The binder covers a patch of a NERD domain-containing protein where strands and loops offer hydrophobic side chains, bordered by helices and charged groups. Every structure and binding outcome here is a computational prediction, not a measurement.

Target: MALRPVNSLTAWCKPIEQAPNKGIAEQAKCRAIKFDDADGFVESLVANYSADCRVDYFEITGNDLIMIEMKDMELKIQHLSNNGVLKKDIEKKVLSNLENKFTDSLKIIQNEINSSLIPVINYLVVANNTNVIMLDKYLPKNPRKKPFVICKTKEICNKLSTLGTRLCP

Starting binder: DDDDEADDEFMSRVYREAIEILERHGTEEQKREFLSLFREYLVAKARAKREGTSESYNAKLEARARVLIFYRMIAAEAQQ

This is the structural model for those sequences.
Amino acid sequence: MALRPVNSLTAWCKPIEQAPNKGIAEQAKCRAIKFDDADGFVESLVANYSADCRVDYFEITGNDLIMIEMKDMELKIQHLSNNGVLKKDIEKKVLSNLENKFTDSLKIIQNEINSSLIPVINYLVVANNTNVIMLDKYLPKNPRKKPFVICKTKEICNKLSTLGTRLCP
Amino acid sequence: DDDDEADDEFMSRVYREAIEILERHGTEEQKREFLSLFREYLVAKARAKREGTSESYNAKLEARARVLIFYRMIAAEAQQ
Repeated sequence: MALRPVNSLTAWCKPIEQAPNKGIAEQAKCRAIKFDDADGFVESLVANYSADCRVDYFEITGNDLIMIEMKDMELKIQHLSNNGVLKKDIEKKVLSNLENKFTDSLKIIQNEINSSLIPVINYLVVANNTNVIMLDKYLPKNPRKKPFVICKTKEICNKLSTLGTRLCP
Repeated sequence: DDDDEADDEFMSRVYREAIEILERHGTEEQKREFLSLFREYLVAKARAKREGTSESYNAKLEARARVLIFYRMIAAEAQQ
């Protein structure tokens, strides 16, 4: 019932990093609000969101929401291929998964923090060694169907710095 | 293509509303900053249309975000 104050969100400021125990462990030099996992904001909520998809991090600048998903895309694509998913279906599965994460996370944030928060930009942050040319083969040619910016772990802090004052220093 | 036209109309409204707010409540520095951000957005949009690449579309999305963040900040200040 009670909304979480925006100024309390800094309790979940964590370094932006790729998930532990994946192939290449990577940490960016900046922080954002950790959303998912045991050390994240969602775990602190009374309401149960275990059935919802969730991004890894988010940030707020003014009334604008920024959502951040960390994913080793080469590993994800390899896993789908190994499970027999056809190349064209890999694109659909990846996009659907990301859309669900952004959509469900927005609903949680609006329910628990501020219903007026509006997503202004979303990011998919991939591993630094990602072969971008190979990745592009599995993404839609029509950029309107990719409503997020793809960047590498080493790039995200500079990109966030161009957006304005955020909650996490 | 129809989505692009709708977004163009939305961003044109943002431009007009931002200028109206800045004329009433803004400093010359804020006005200059908004115009610079919007020019960067128009350049990035033209590049994305011309090139059609993921990189050029990323640049459009980022420039668009900077315009919207600034606009909503000045709109919120005007509501005080």

The binder, 80 residues long, lays its third helix across target V120, I121, F148, V149 and L163, between target D64 on one side and K146 and K159 on the other. Its first helix reaches target R144. Each step mutates the running best, initially the starting binder.

## Step 1: The tip and two helices

Problem: Does D1N+E20P+M73R gain or lose predicted affinity?

Solution: It gains. Binder position 1 only grazes target R144, before and after, while positions 20 and 73 make no lasting contact. Binder R66 even loses a hydrogen bond to target T162, so the contacts do not explain the gain. All three mutations carry forward.

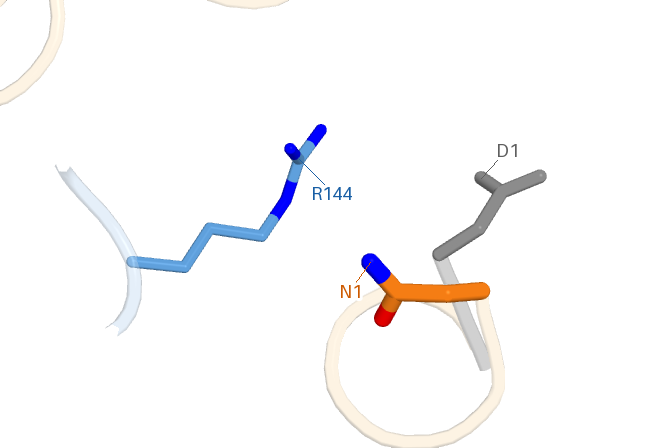
D1N near target R144, with the old side chain gray, the new one orange and target residues blue. The close-ups each come from a single predicted structure, whose polar contacts are dashed; a bond that most other predictions lack is treated as absent in the text.

## Step 2: Mid-helix polar residues

Problem: Does N58T+E62Y+R66H undermine the running best?

Solution: Yes, predicted binding falls sharply, and no reliable complex emerges. In the running best, N58 hydrogen-bonds to target K146, E62 pairs with target K159, and R66 rests on target T162. Changing all three together obscures which matters.

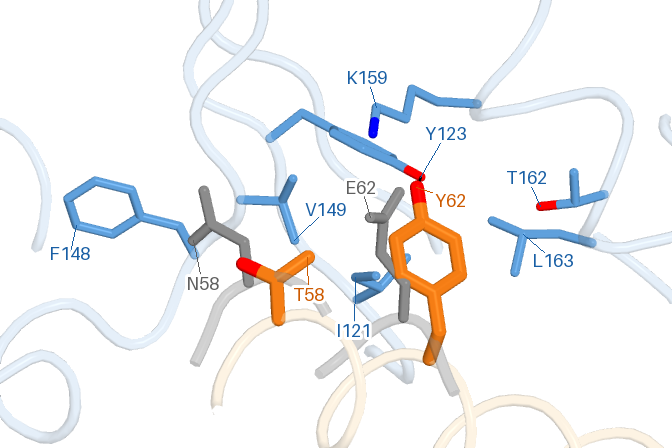
E62Y and N58T with target Y123, V149, K159 and T162.

## Step 3: Positions 1, 4 and 54

Problem: Is N1Q+D4N+S54L predicted to bind better, worse or the same?

Solution: About the same. Binder position 4 gives up its salt bridge to target R144, while L54, larger and greasier than serine, settles against target V132, K146 and I150. Gains and losses may cancel. The running best stays.

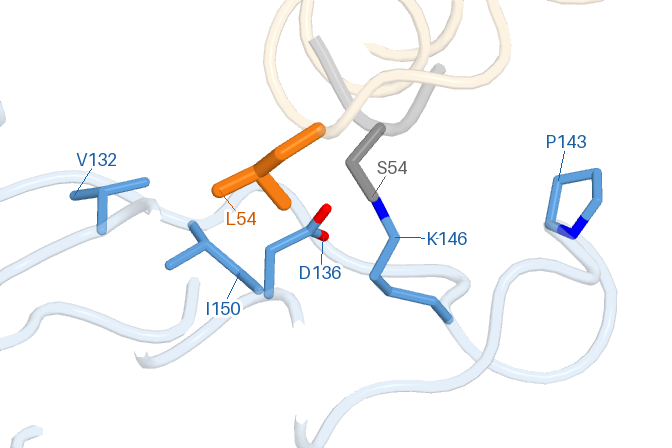
S54L among target V132, K146 and I150.

## Step 4: Exchanging charges

Problem: What is the verdict on N1E+E62W+R72I?

Solution: Strongly detrimental in the prediction, with no dependable placement. Tryptophan and isoleucine cannot form the salt bridges that E62 and R72 make to target K159 and D64, a plausible cause.

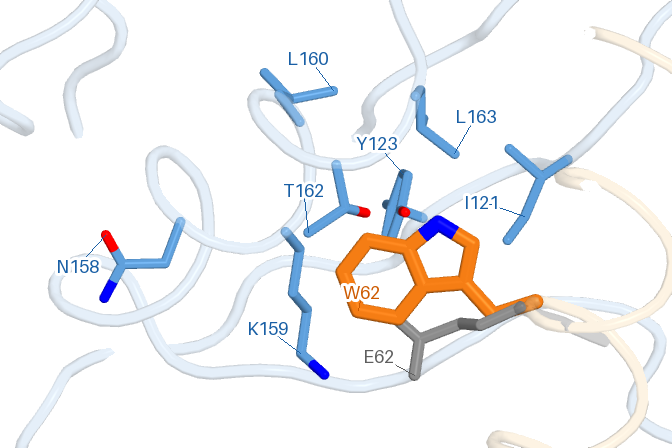
E62W, laid onto the earlier design's pose, near target Y123, K159 and T162.

## Step 5: Larger side chains

Problem: Is it true that Y57W+A65V+I69F leaves binding unaffected?

Solution: No, predicted binding drops steeply and the pose is uncertain. Y57 lies on target P143, A65 on target I121, and I69 among target T61, D64, V120 and L163. Each replacement is larger, so crowding is a reasonable suspicion.

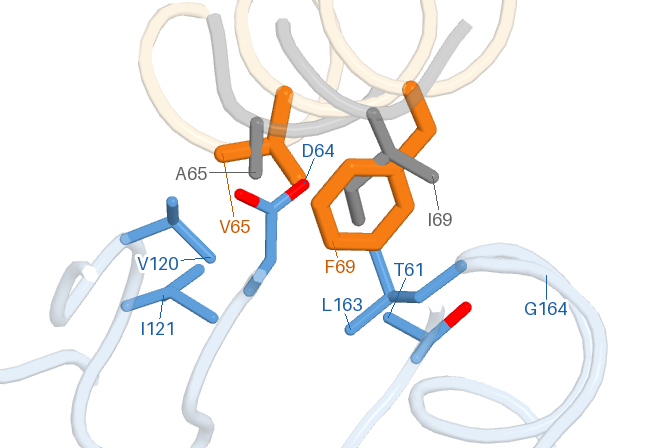
I69F and A65V with target V120, I121 and L163.

## Step 6: Two leucines and an aspartate

Problem: Does D4S+L61F+L68M lose or gain predicted affinity?

Solution: It loses. Binder position 61 trades target P147, F148 and V149 for P143. M68 only brushes target V120, where leucine packs, and S4 lacks the salt bridge to target R144. Any of these could contribute.

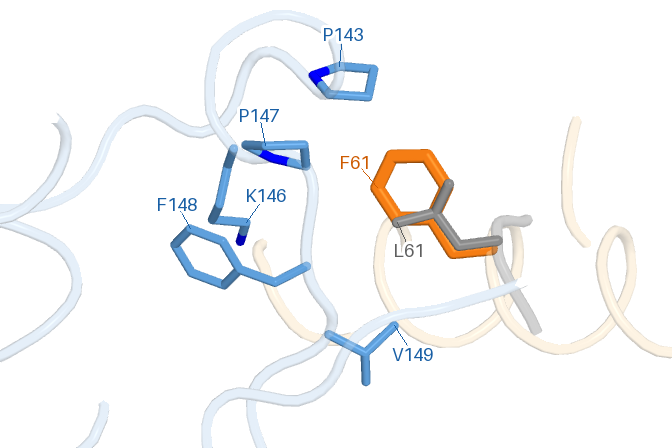
L61F beside target P143, P147, F148 and V149.

## Step 7: Acid to amide

Problem: Does E62Q undermine what the running best does well?

Solution: No, it builds on it, improving predicted binding. Glutamate packs on target I121 and V149 and forms a salt bridge with K159. Glutamine instead hydrogen-bonds to target Y123, T162 and the K159 backbone, while binder R66 gains a bond to the T162 backbone. An amide both donates and accepts hydrogen bonds, which probably suits this site. E62Q carries forward.

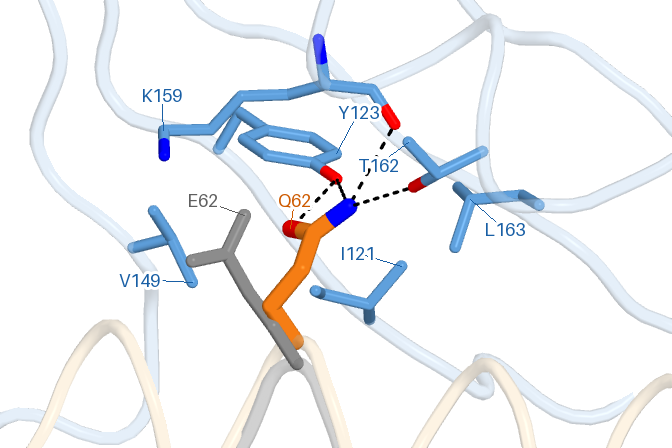
E62Q among target Y123, K159 and T162.

## Step 8: A loop glycine

Problem: Is G52E better, worse or the same for predicted binding?

Solution: Much the same. Glycine makes no lasting contact, and glutamate just skims target K141. Binder S54 loses its hydrogen bond to target K146 without evident cost. The mutation is not kept.

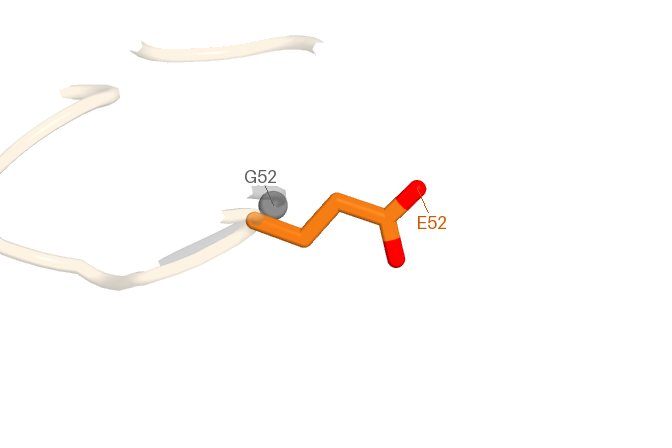
G52E, with no target residue close enough to draw.

## Step 9: Positions 13, 60 and 62

Problem: How should we judge R13Q+K60M+Q62E?

Solution: Detrimental, as modelled. Binder position 13 stays off the interface, and M60 adds packing on target P143. E62 recovers its salt bridge to target K159 but gives up glutamine's hydrogen bonds, and R66 leaves target T162. Given step 7, this reversion is the likely cause.

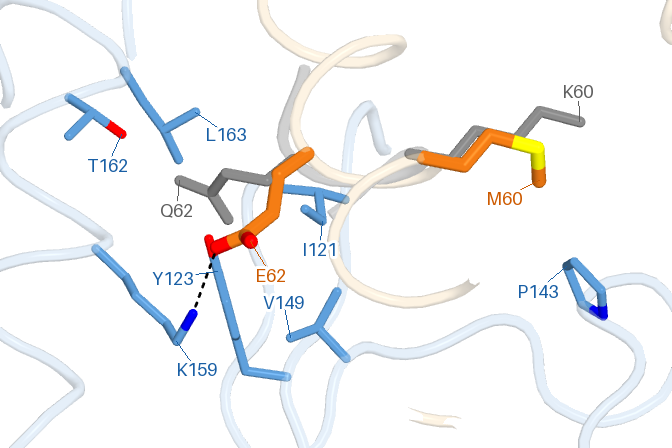
Q62E and K60M with target Y123, P143, K159 and T162.

## Step 10: Methionine at 69

Problem: Would I69M leave binding unaffected?

Solution: No, predicted binding drops greatly. Methionine touches the same target residues as isoleucine, T61, D64, V120 and L163, so contacts alone give no explanation. Isoleucine's compact, branched shape may fit better than a long, flexible chain.

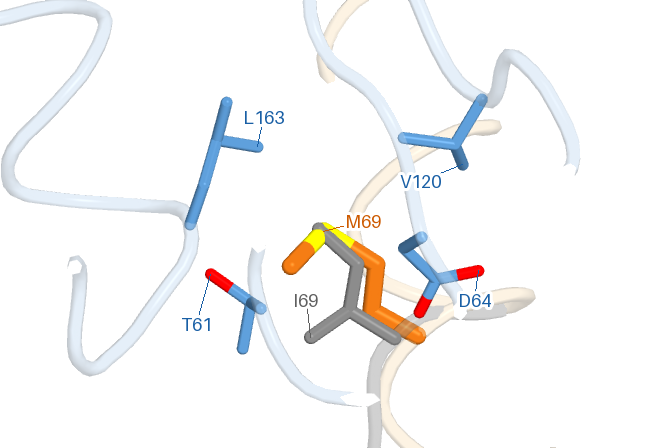
I69M among target T61, D64, V120 and L163.

## Step 11: Lysine at 69

Problem: Does I69K gain or lose predicted affinity?

Solution: It loses heavily, with no trustworthy pose. Lysine might seem a partner for target D64, but it brings charge to where isoleucine covers target V120 and L163. Like methionine, it is also long and unbranched.

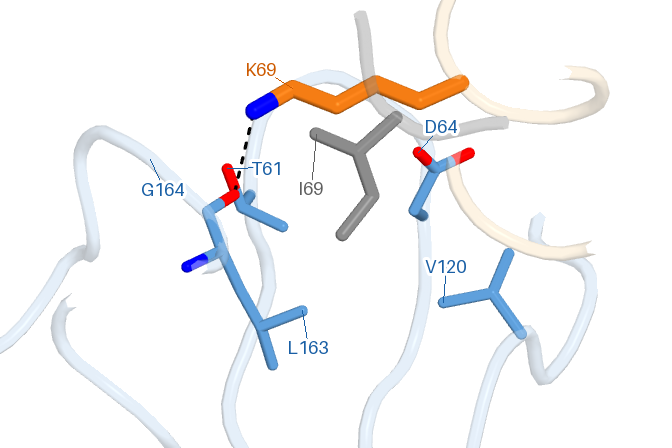
I69K near target D64, V120 and L163.

## Step 12: Along the third helix

Problem: Does Y57R+L61F+L68Q undermine the running best?

Solution: Yes, severely in the prediction, which finds no settled arrangement. Polar groups replace Y57 on target P143 and L68 on target V120, while a ring replaces L61 on target F148 and V149. Disrupted hydrophobic packing is a likely reason.

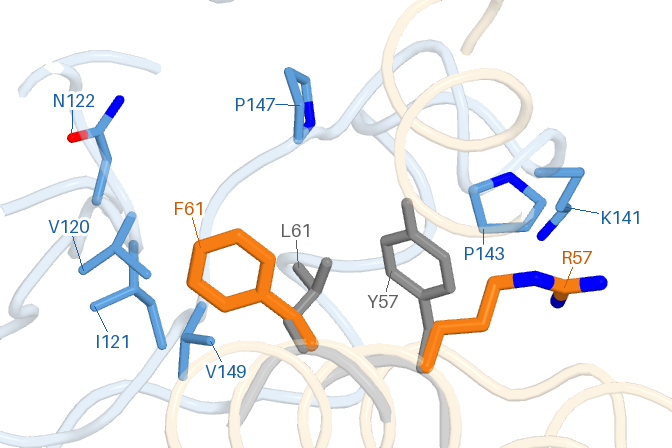
L61F and Y57R, laid onto the earlier design's pose, near target P143, P147 and V149.

## Step 13: Aspartate at 54

Problem: Is S54D expected to bind better, worse or the same?

Solution: About the same. Serine's hydrogen bond to target K146 becomes a salt bridge, but the new negative charge also sits near target D136. Attraction and repulsion may offset each other. Serine stays.

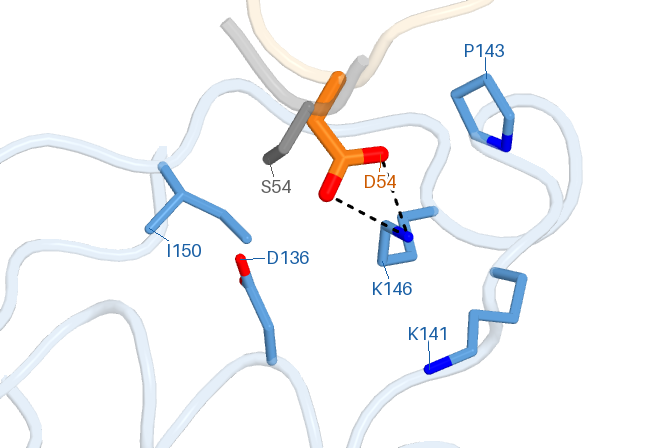
S54D with target D136 and K146.

## Step 14: Asparagine at 65

Problem: Your verdict on A65N?

Solution: Highly detrimental to predicted binding, leaving the pose unresolved. Alanine's methyl group lies against target I121. Asparagine is larger and polar, and probably finds neither room nor hydrogen-bond partners there.

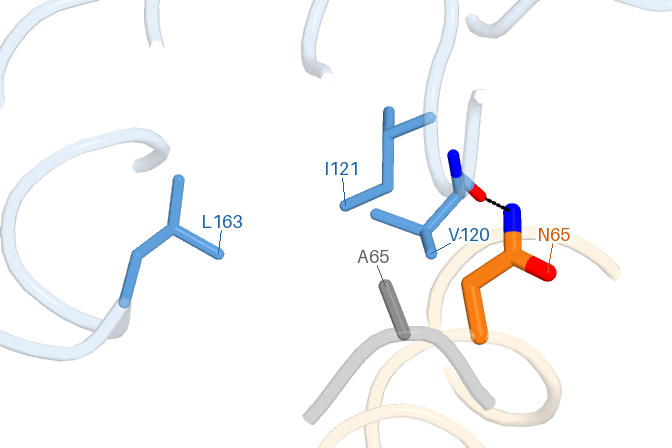
A65N near target V120, I121 and L163.

## Step 15: Positions 20, 54 and 62

Problem: Is it true that P20E+S54Y+Q62E makes no difference?

Solution: No, predicted binding drops. Binder position 20 remains off the interface, and Y54 exchanges the bond to target K146 for packing on V132 and I150. E62 again trades glutamine's hydrogen bonds for the salt bridge to target K159, making it the leading suspect.

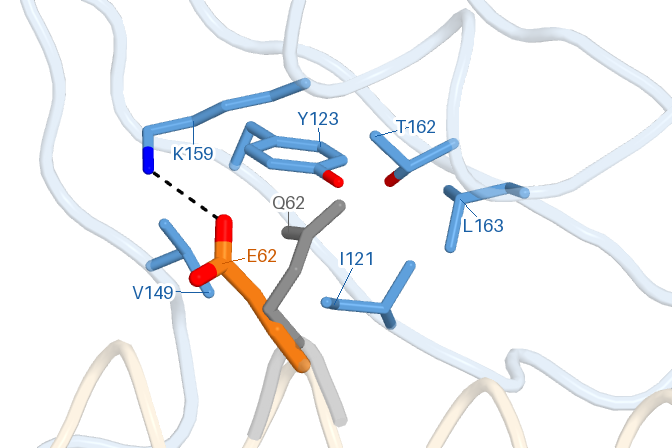
Q62E with target Y123, V149, K159 and T162.

## Step 16: Positions 64, 68 and 72

Problem: Does R64F+L68V+R72K lose or gain predicted affinity?

Solution: It loses a great deal, and no credible pose remains. In the running best, binder R64 grazes target V120, L68 packs on it, and R72 pairs with target D64. Valine and lysine may lack the needed reach, though no mutation is tested alone.

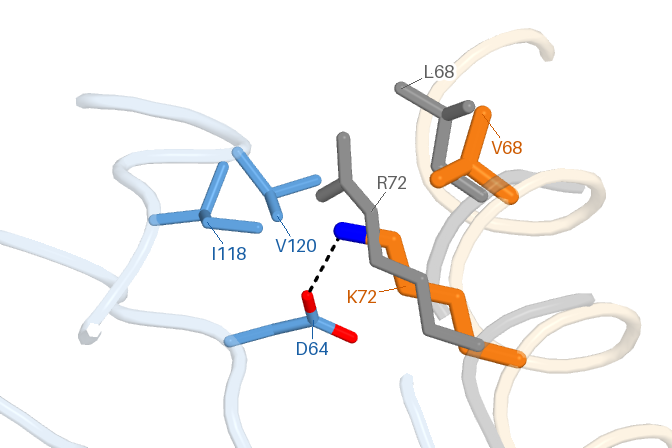
R72K and L68V with target D64, I118 and V120.

## Step 17: Positions 32, 61 and 62

Problem: Does R32A+L61Y+Q62E undermine the running best?

Solution: Yes, predicted binding weakens. Binder position 32 makes no lasting contact. Y61 leaves target F148 and V149 to pack on P147 and hydrogen-bond to N142, and E62 again forfeits glutamine's bonds. The reversion could account for the loss, so tyrosine's own effect is unclear.

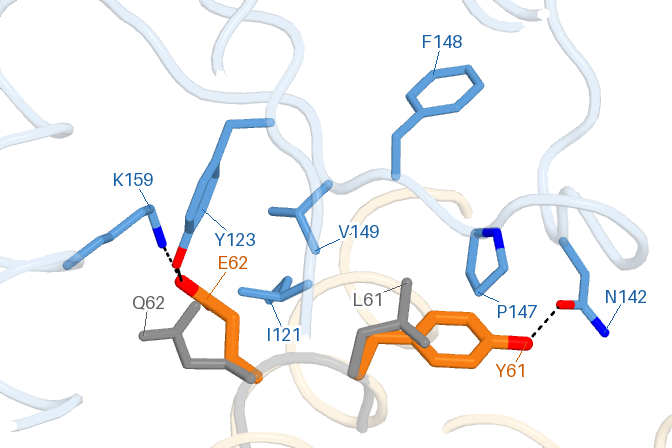
Q62E and L61Y with target N142, P147, V149 and K159.

## Step 18: Serine at 72

Problem: Is R72S better, worse or the same for predicted binding?

Solution: Worse. Serine still hydrogen-bonds to target D64, but arginine's salt bridge is gone, suggesting that charge or reach matters here.

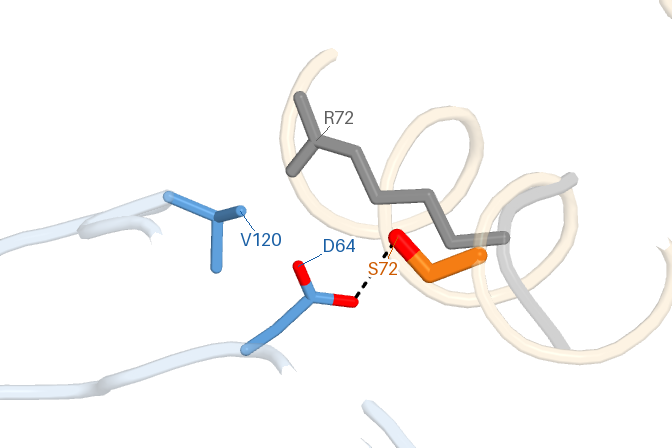
R72S with target D64 and V120.

## What the target wants

The best design overall carries D1N+E20P+E62Q+M73R. It has a confidently modelled interface and is predicted to bind better than the starting binder.

Final binder: NDDDEADDEFMSRVYREAIPILERHGTEEQKREFLSLFREYLVAKARAKREGTSESYNAKLQARARVLIFYRRIAAEAQQ

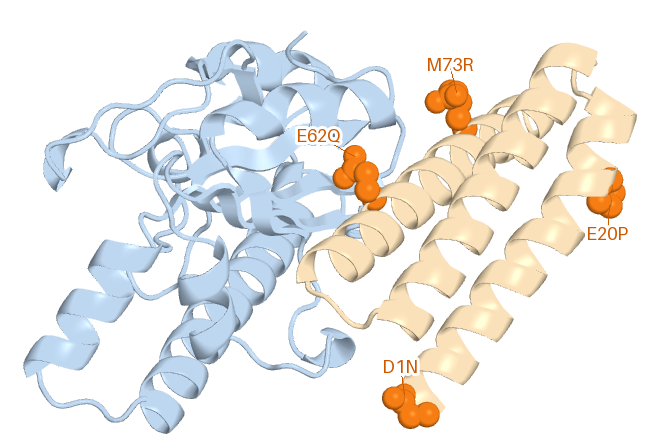
The final complex, with the target pale blue, the binder pale orange and side chains that differ from the start as orange spheres.

The predictions favor a closely fitted third helix. Single mutations give the clearest guidance: glutamine at binder position 62 to hydrogen-bond with target Y123, K159 and T162, small alanine at 65 against target I121, isoleucine at 69 over target V120 and L163, and arginine at 72 opposite target D64.

Binder Y57, L61 and L68 supply further hydrophobic packing and seem worth keeping, though they change only in combinations. Positions 52 and 54 appear tolerant. The predictions discourage returning to glutamate at 62, adding bulk or polarity at 65, placing long, flexible chains at 69, and giving up the salt bridge at 72.